# Reading a nanobody interface on holo-[acyl-carrier-protein] synthase

A phenylalanine on a helix of holo-[acyl-carrier-protein] synthase, the target from Pseudomonadota, marked the site for this nanobody (VHH). Other hydrophobic side chains lay around it, bordered by charged and polar ones.

Target sequence: MIIGIGTDIVKISRIHQALTRFGHRFAEKILTEYEMDRFKKHVQPARYLAKRFAVKEAFSKAMGTGIRSPVTWKNIGTTHYPSGAPRLDFSLTLQELVKSRGITHTHLTVTDEENMAIAFVILERD

Starting nanobody: QLQLQESGPGLVKPSETLSLTCTVSGGSIYTFAYYWGWIRQPPGKGLEWIGHILYLGLSSYNPSLENRVTISVDTSKNQFSLKLSSVTAADTAVYYCARFGYDESDPMVLLLDYRGQGTLVTVSS

Computed backbone of the complex, before any changes:
């Protein structure tokens, strides 16, 4: 049973502008330690950050909370299956909330085209 | 429609802290699209930018004021605030809260696109 869905679209150019204005301080507000390590090595850092930003916003909308503790920038991550498909990766604190809501399956897709990044999240329970 | 409303004391004693709050209605400060901040106009002078903040808590300040100024955001109340410490008579001005948007033709430029009606703050004994 689907119990939540969320989507977010973000202009990559606005992410780029914030990176130019605030440097890595901006990225550090948004990214987990794992994501920050990959961001520093990424050939298109603004595009990477925009996709991760969109994922976190989409998840917070699917939860119905927006970004607020324990649904925080740092508690929501993205990693990948061996196939390369993206998957949500929660801190222990957020995993407890996810479990308490009865969420048994999460679905994530992320794409980008030109100046836009889009994420879509579905939350299910059995 | 968007409204920005300044609130706070109109009279502040020298050496004390000027404290103002901006309440936003008709729109949300929880957005990446805009910066929120403060400008002031001393008597008989032009507008002076004080600073601005992104809702994530990242701020930029006028270098002439940065040692005395703090801008904060409270997304739960849809408000942002100004504190200016150690005030003198030179800090007497009309203070405006403001929204800054991006210039479409030069995205590194922020443009004042909305401001409140302003509140006079007088620094006097």
């Amino acid at each position: 049973m689907i119990i939540g869905i969320g989507t977010d679209i973000v202009k990559i150019s606005r992410i780029h502008q914030a990176l130019t204005r605030f440097g890595h301080r901006f990225a550090e507000k948004i990214l987990t330690e794992y994501e920050m390590d990959r961001f520093k090595k990424h050939v298109q850092p603004a595009r990477y950050l925009a996709k991760r930003f969109a994922v976190k916003e989409a998840f917070s909308k699917a939860m119905g909370t927006g970004i607020r503790s324990p649904v925080t920038w740092k508690n929501i991550g993205t990693t990948h299956y061996p196939s390369g498909a993206p998957r949500l990766d929660f801190s222990l604190t957020l995993q407890e909330l996810v479990k308490s809501r009865g969420i048994t399956h999460t679905h994530l897709t992320v794409t980008d085209e030109e100046n836009m990044a889009i994420a879509f999240v579905i939350l299910e329970r059995d | 429609q968007l409204q920005l409303q300044e609130s706070g004391p109109g009279l502040v004693k020298p050496s004390e802290t000027l404290s103002l709050t901006c309440t936003v209605s008709g729109g949300s400060i929880y957005t990446f699209a805009y910066y929120w901040g403060w400008i002031r106009q001393p008597p008989g002078k032009g507008l002076e930018w004080i600073g601005h903040i992104l809702y994530l808590g990242l701020s930029s300040y006028n270098p002439s004021l940065e040692n005395r100024v703090t801008i904060s955001v409270d997304t739960s109340k849809n408000q942002f605030s100004l504190k200016l410490s150690s005030v003198t008579a030179a800090d007497t001005a009309v203070y405006y809260c403001a929204r800054f948007g991006y210039d479409e033709s030069d995205p590194m430029v922020l443009l004042l696109d909305y401001r409140g009606q302003g509140t006079l703050v007088t620094v006097s004994s």

That phenylalanine was target F26, with each chain numbered sequentially rather than by an antibody scheme. At the start it met binder F32 from CDR1 and L54, L56 and L58 from CDR2, while CDR3 lay along target R14, Q17, T20 and R21.

All structures and binding effects here were predicted from computer models, not measured. Each trial was made from, and compared with, the baseline, meaning the best design up to that point.

## Trial 1: Y55N+L58W

Y55N+L58W greatly reduced predicted binding. In CDR2, Y55 had hydrogen-bonded to target E57, and L58 had nestled among target F22, R25, F26 and K29. Asparagine may have been too short or tryptophan too bulky, but the variant could not be placed reliably enough to tell.

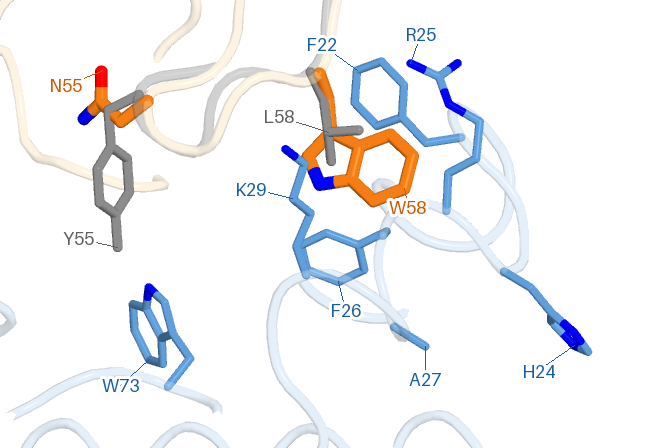
Y55N+L58W laid onto the baseline pose near target F22, R25, F26 and K29, with old side chains gray, new ones orange and target residues blue. Only one of the repeated predictions is pictured each time, with dashes for its possible hydrogen bonds; the discussion ignores those that don't recur across predictions.

## Trial 2: F32L

With F32L, the modelled interface improved. Leucine kept this CDR1 position's contacts with target R14, I15 and F26 and also reached F53. A smaller, branched side chain probably settled into this largely hydrophobic patch more easily than a flat ring. The variant became the baseline.

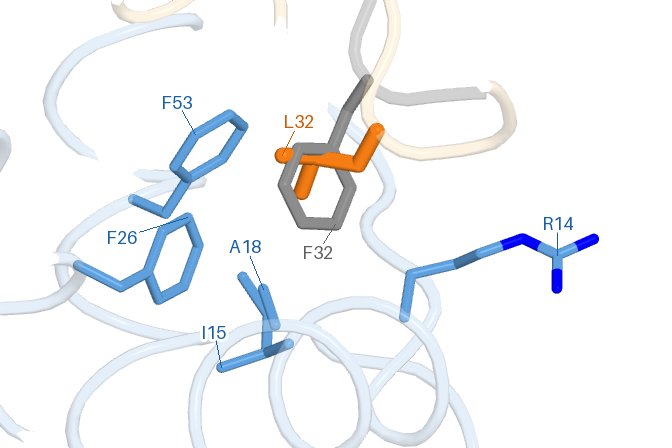
F32L among target R14, I15, F26 and F53.

## Trial 3: Y55R+L56F

Y55R+L56F scored far below the baseline. Binder Y55 had by now only grazed target F53, E57 and W73, while L56 had rested against target F26, I30 and W73. No dependable pose emerged, so it remained unclear whether the new charge, the larger ring or both were responsible.

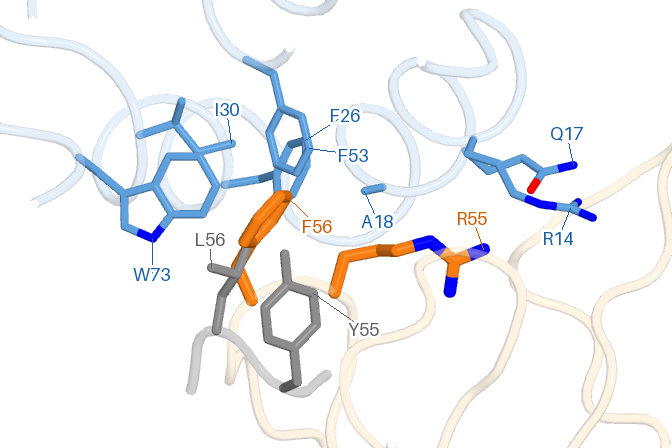
Y55R+L56F superimposed on the baseline pose near target F26, I30, F53 and W73.

## Trial 4: L58F+P107H

The L58F+P107H variant was predicted to bind better, and both mutations were carried forward. F58 kept leucine's partners. In CDR3, proline had touched target Q17 and made a backbone hydrogen bond to R21, whereas H107 made one to Q17.

Elsewhere, hydrogen bonds appeared from binder L56 to target K29 and from binder Y102 to target R21. Binder L54 lost target F22 and F26, and L56 lost target I30. Neither mutation could be credited alone.

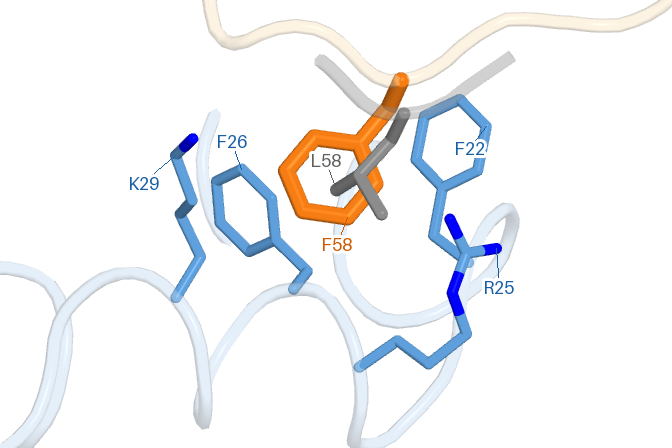
L58F beside target F22, R25, F26 and K29.

## Trial 5: Y30D

Y30D made the modelled interface deteriorate sharply. This CDR1 tyrosine, initially against target I67, leaned on target E57 in the baseline and hydrogen-bonded to it. Aspartate is shorter and negatively charged, so lost reach and repulsion from the glutamate were plausible causes, although the variant's pose was uncertain.

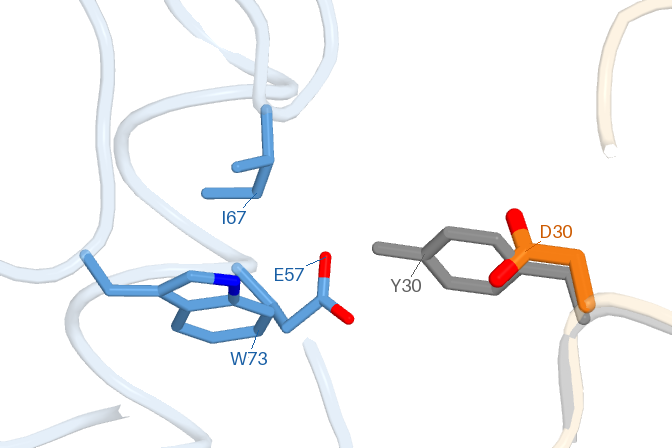
Y30D laid onto the baseline pose near target E57, I67 and W73.

## Trial 6: Y102R

After Y102R, predicted binding was much reduced. The CDR3 tyrosine had lain against target Q17 and hydrogen-bonded to R21. The variant gave no reliable pose, but its added positive charge may have been unwelcome near target R14 and R21.

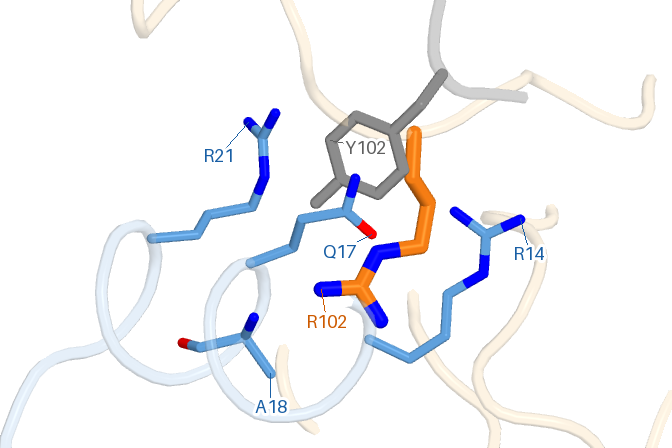
Y102R overlaid on the baseline pose beside target R14, Q17 and R21.

## Trial 7: F58Q

F58Q scored far below the baseline and could not be positioned with confidence. Binder F58 had sat among target F22, F26, R25 and K29, whose rings and long carbon stems offer a nonpolar surface. A polar amide was probably a poor cover for it.

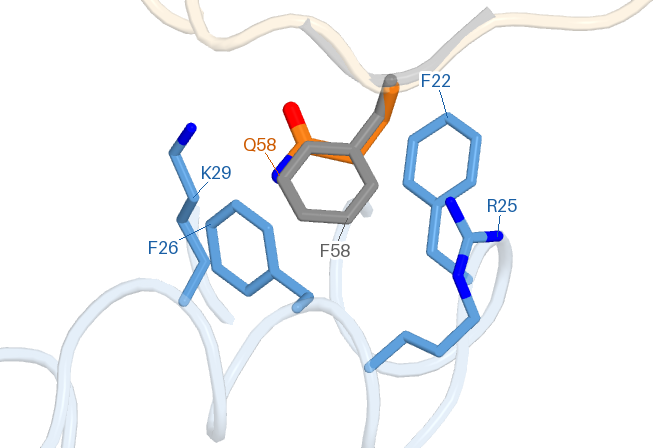
F58Q laid onto the baseline pose among target F22, R25, F26 and K29.

## Trial 8: Y35L+F58L

Y35L+F58L improved predicted binding and became the baseline. In CDR1, L35 kept tyrosine's contact with target F22 but gave up R21. Position 58 returned to leucine with the same partners, and binder L54 regained target F22 and F26. The smaller side chains may have let CDR2 settle against those rings, though their separate contributions were not resolved.

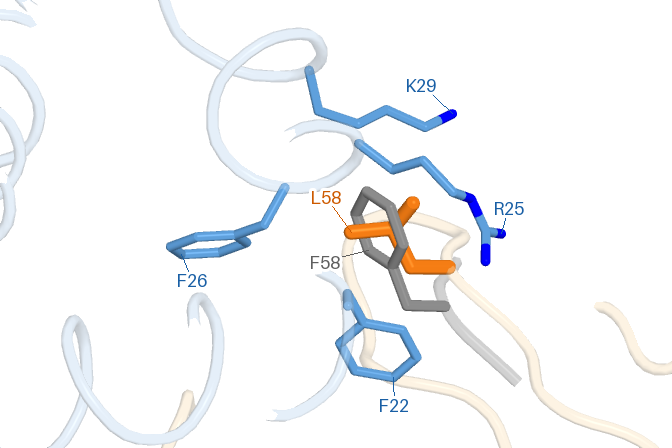
F58L against target F22, R25, F26 and K29.

## Trial 9: Y30H+A33Y

With Y30H+A33Y, the nanobody was predicted to bind far worse. H30 preserved the hydrogen bond to target E57 but not tyrosine's packing there. Y33 touched target R14, as alanine had, and binder L56 regained target I30. These modest changes did not readily explain so large a loss, although crowding at position 33 was possible.

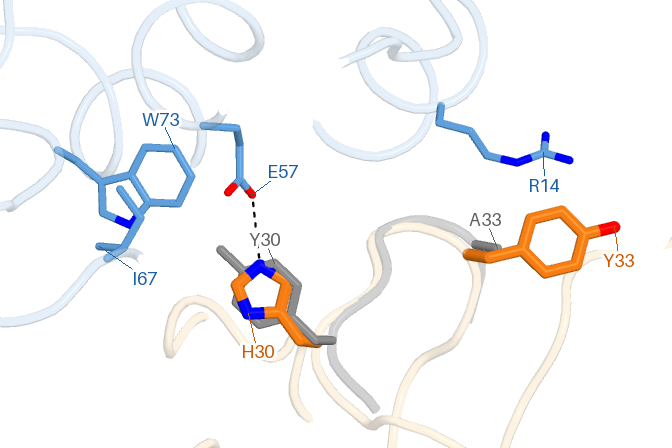
Y30H+A33Y with target R14, E57, I67 and W73.

## Trial 10: L54I+Y55I

L54I+Y55I greatly reduced predicted binding and left no trustworthy pose. Binder L54 had covered target F22 and F26, while Y55 had only skimmed the surface. Isoleucine branches close to the backbone, so placing it at adjacent positions may have distorted CDR2 despite keeping it hydrophobic.

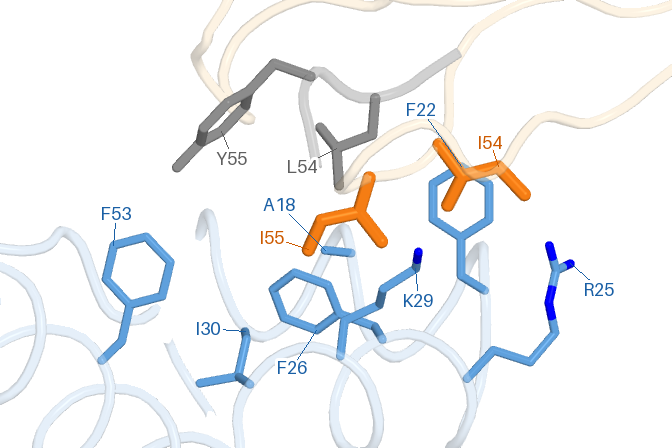
L54I+Y55I superimposed on the baseline pose near target F22, F26 and F53.

## Trial 11: Y55V+H107Y

Under Y55V+H107Y, the modelled interface deteriorated severely. V55 made no lasting contact where tyrosine had brushed the target, and Y107 rested on target Q17 without histidine's backbone hydrogen bond. Binder L56 gained target I30, but L32 lost target R14 and I15, and M108 lost target Q17. Losses extending into CDR1 suggested a broader shift in fit.

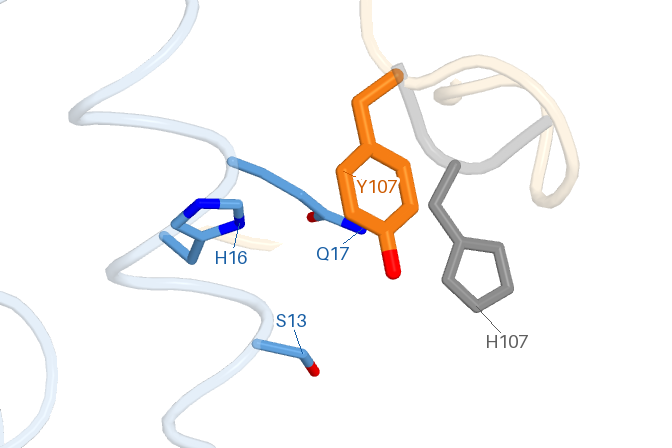
H107Y near target S13, H16 and Q17.

## Trial 12: Y55I+L58F

Y55I+L58F scored far below the baseline. I55 made firmer contact with target F53 than tyrosine had, F58 kept leucine's partners, and binder L56 and H107 added packing on target I30 and Q17, respectively. In CDR1, however, L32 and A33 lost target R14, and L35 lost target F22. Those losses may have outweighed the gains.

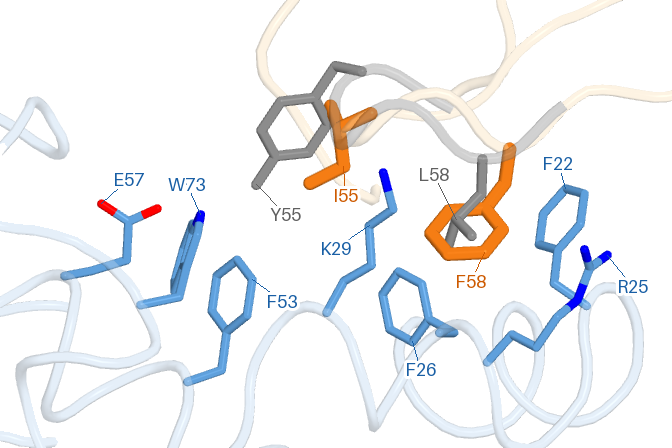
Y55I+L58F with target F22, F26, F53, E57 and W73.

## Trial 13: L110W

L110W reduced predicted binding. The CDR3 leucine had pressed against target R21, whereas tryptophan only grazed Q17 and R21. Binder H107 lost its backbone hydrogen bond, and M108 lost target Q17 and T20, suggesting that the large ring displaced the loop. A new hydrogen bond from binder H52 to target R21 and a contact from binder L56 to target I30 did not compensate.

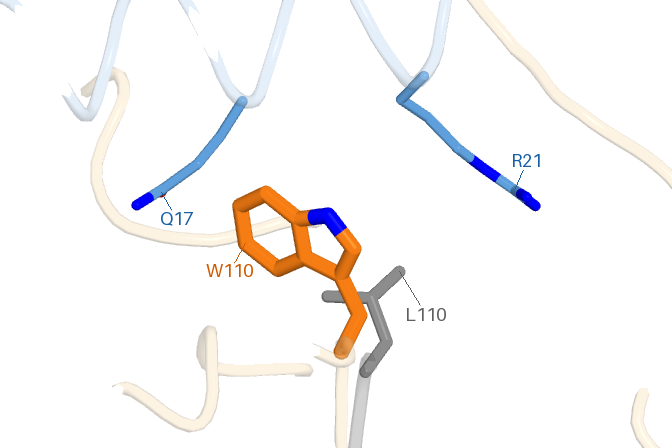
L110W beside target Q17 and R21.

## Trial 14: Y30H+Y102T

The Y30H+Y102T variant was predicted to bind worse. H30 retained both packing and hydrogen bonding with target E57, while T102 replaced tyrosine's packing on target Q17 with a hydrogen bond. Binder H107 now lay against Q17 and switched its backbone bond to target R21, and binder M108 lost Q17. The CDR3 rearrangement may have been costly, but Y30H could not be excluded.

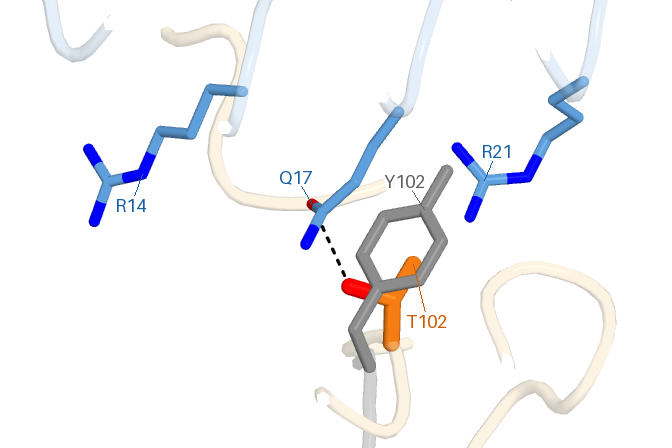
Y102T near target R14, Q17 and R21.

## Trial 15: H107P+M108S

H107P+M108S scored below the baseline. The restored proline touched target Q17 without histidine's backbone hydrogen bond. Serine kept the backbone bond from position 108 to target R21 but lost methionine's contacts with target H16, Q17 and T20. Either mutation could have contributed.

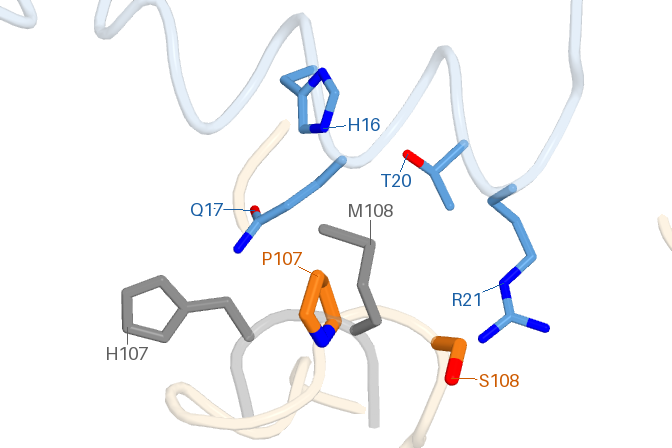
H107P+M108S along target H16, Q17, T20 and R21.

## Trial 16: M108S

With M108S alone, predicted binding was reduced. The backbone bond to target R21 again survived while the contacts with H16, Q17 and T20 disappeared. Binder H107 also traded its hydrogen bond to Q17 for simple packing. Methionine's long, flexible side chain probably covered a stretch of helix beyond serine's reach.

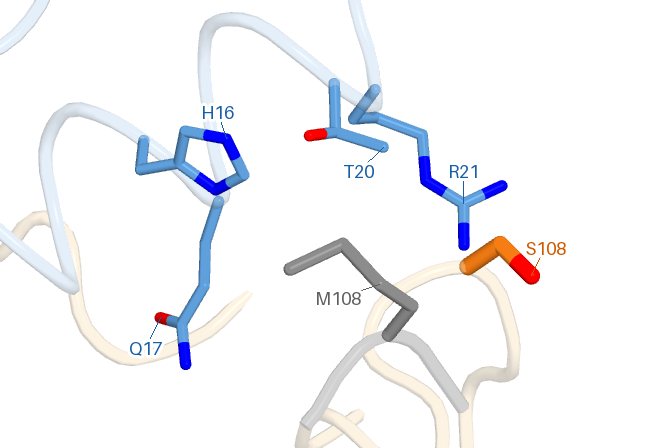
M108S beside target H16, Q17, T20 and R21.

## Trial 17: L56M+S59E

L56M+S59E left predicted binding essentially unchanged, so the baseline was kept. M56 held on to target F26 but exchanged W73 for K29. Where serine had scarcely reached target F22 and R25, E59 formed a salt bridge and a backbone hydrogen bond with R25. The mutations may have offset each other, or the charge pair may have added little in competition with water.

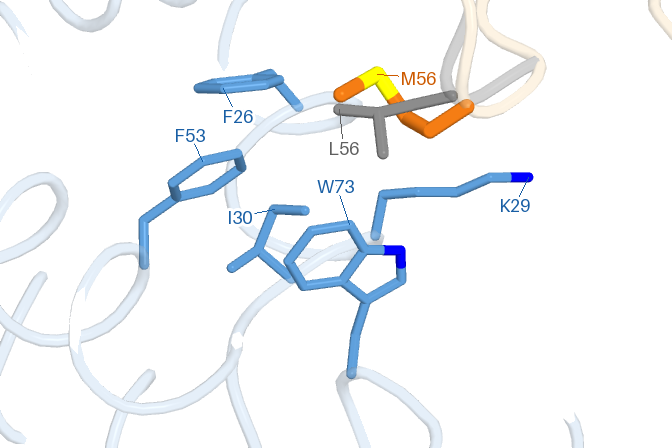
L56M among target F26, K29, I30 and W73.

## Trial 18: L56F+S59T

With L56F+S59T, the modelled interface deteriorated greatly. F56 kept target F26 but touched I30 instead of W73, and T59 gained a backbone hydrogen bond to target R25. Both variants containing L56F fared badly, hinting that a rigid ring fitted poorly here, though it was never tried alone.

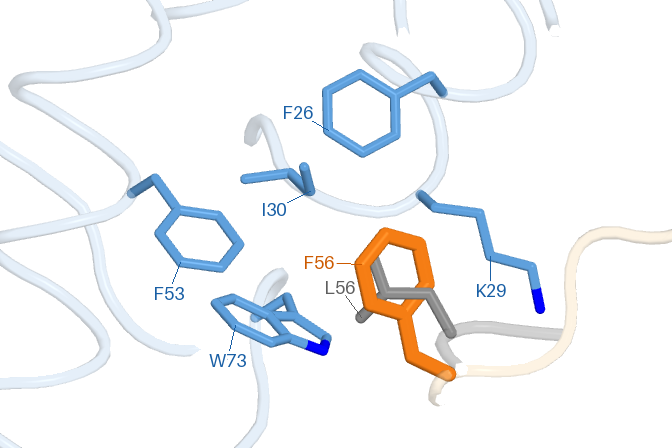
L56F among target F26, I30, F53 and W73.

## The design and its interface

The best design overall came from trial 8. It differed from the start by F32L+Y35L+P107H, was predicted to bind far better, and had a confidently modelled interface.

Final nanobody: QLQLQESGPGLVKPSETLSLTCTVSGGSIYTLAYLWGWIRQPPGKGLEWIGHILYLGLSSYNPSLENRVTISVDTSKNQFSLKLSSVTAADTAVYYCARFGYDESDHMVLLLDYRGQGTLVTVSS

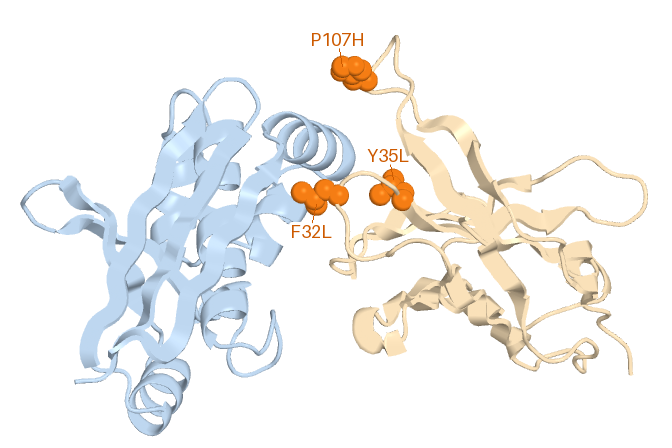
The whole final complex, with the target pale blue, the binder pale orange and the side chains of F32L+Y35L+P107H as orange spheres.

## What this target wants from a binder

The predictions favored medium-sized hydrophobic side chains around target F22 and F26, supplied by leucines at binder positions 32, 35, 54, 56 and 58. Only F32L was shown to help on its own. Position 58 also accommodated phenylalanine in one improved design, but glutamine was strongly disfavored.

Along the target helix from R14 to R21, the preferred CDR3 combined packing from Y102, a long M108 and a compact L110 with backbone hydrogen bonds from H107 and M108. In CDR1, the best model paired Y30 with target E57 and kept a small A33 against target R14. Binder Y55 also seemed worth retaining despite its faint contacts: every variant replacing it scored far below its baseline, although each carried a second mutation.

The predictions argued against negative charge at binder position 30, positive charge at 102, a short polar residue at 108 and extra bulk at 110. Less certainly, they disfavored aromatic rings at 33 and 56. Overall, they favored preserving the fit of all three loops over adding an isolated hydrogen bond or salt bridge.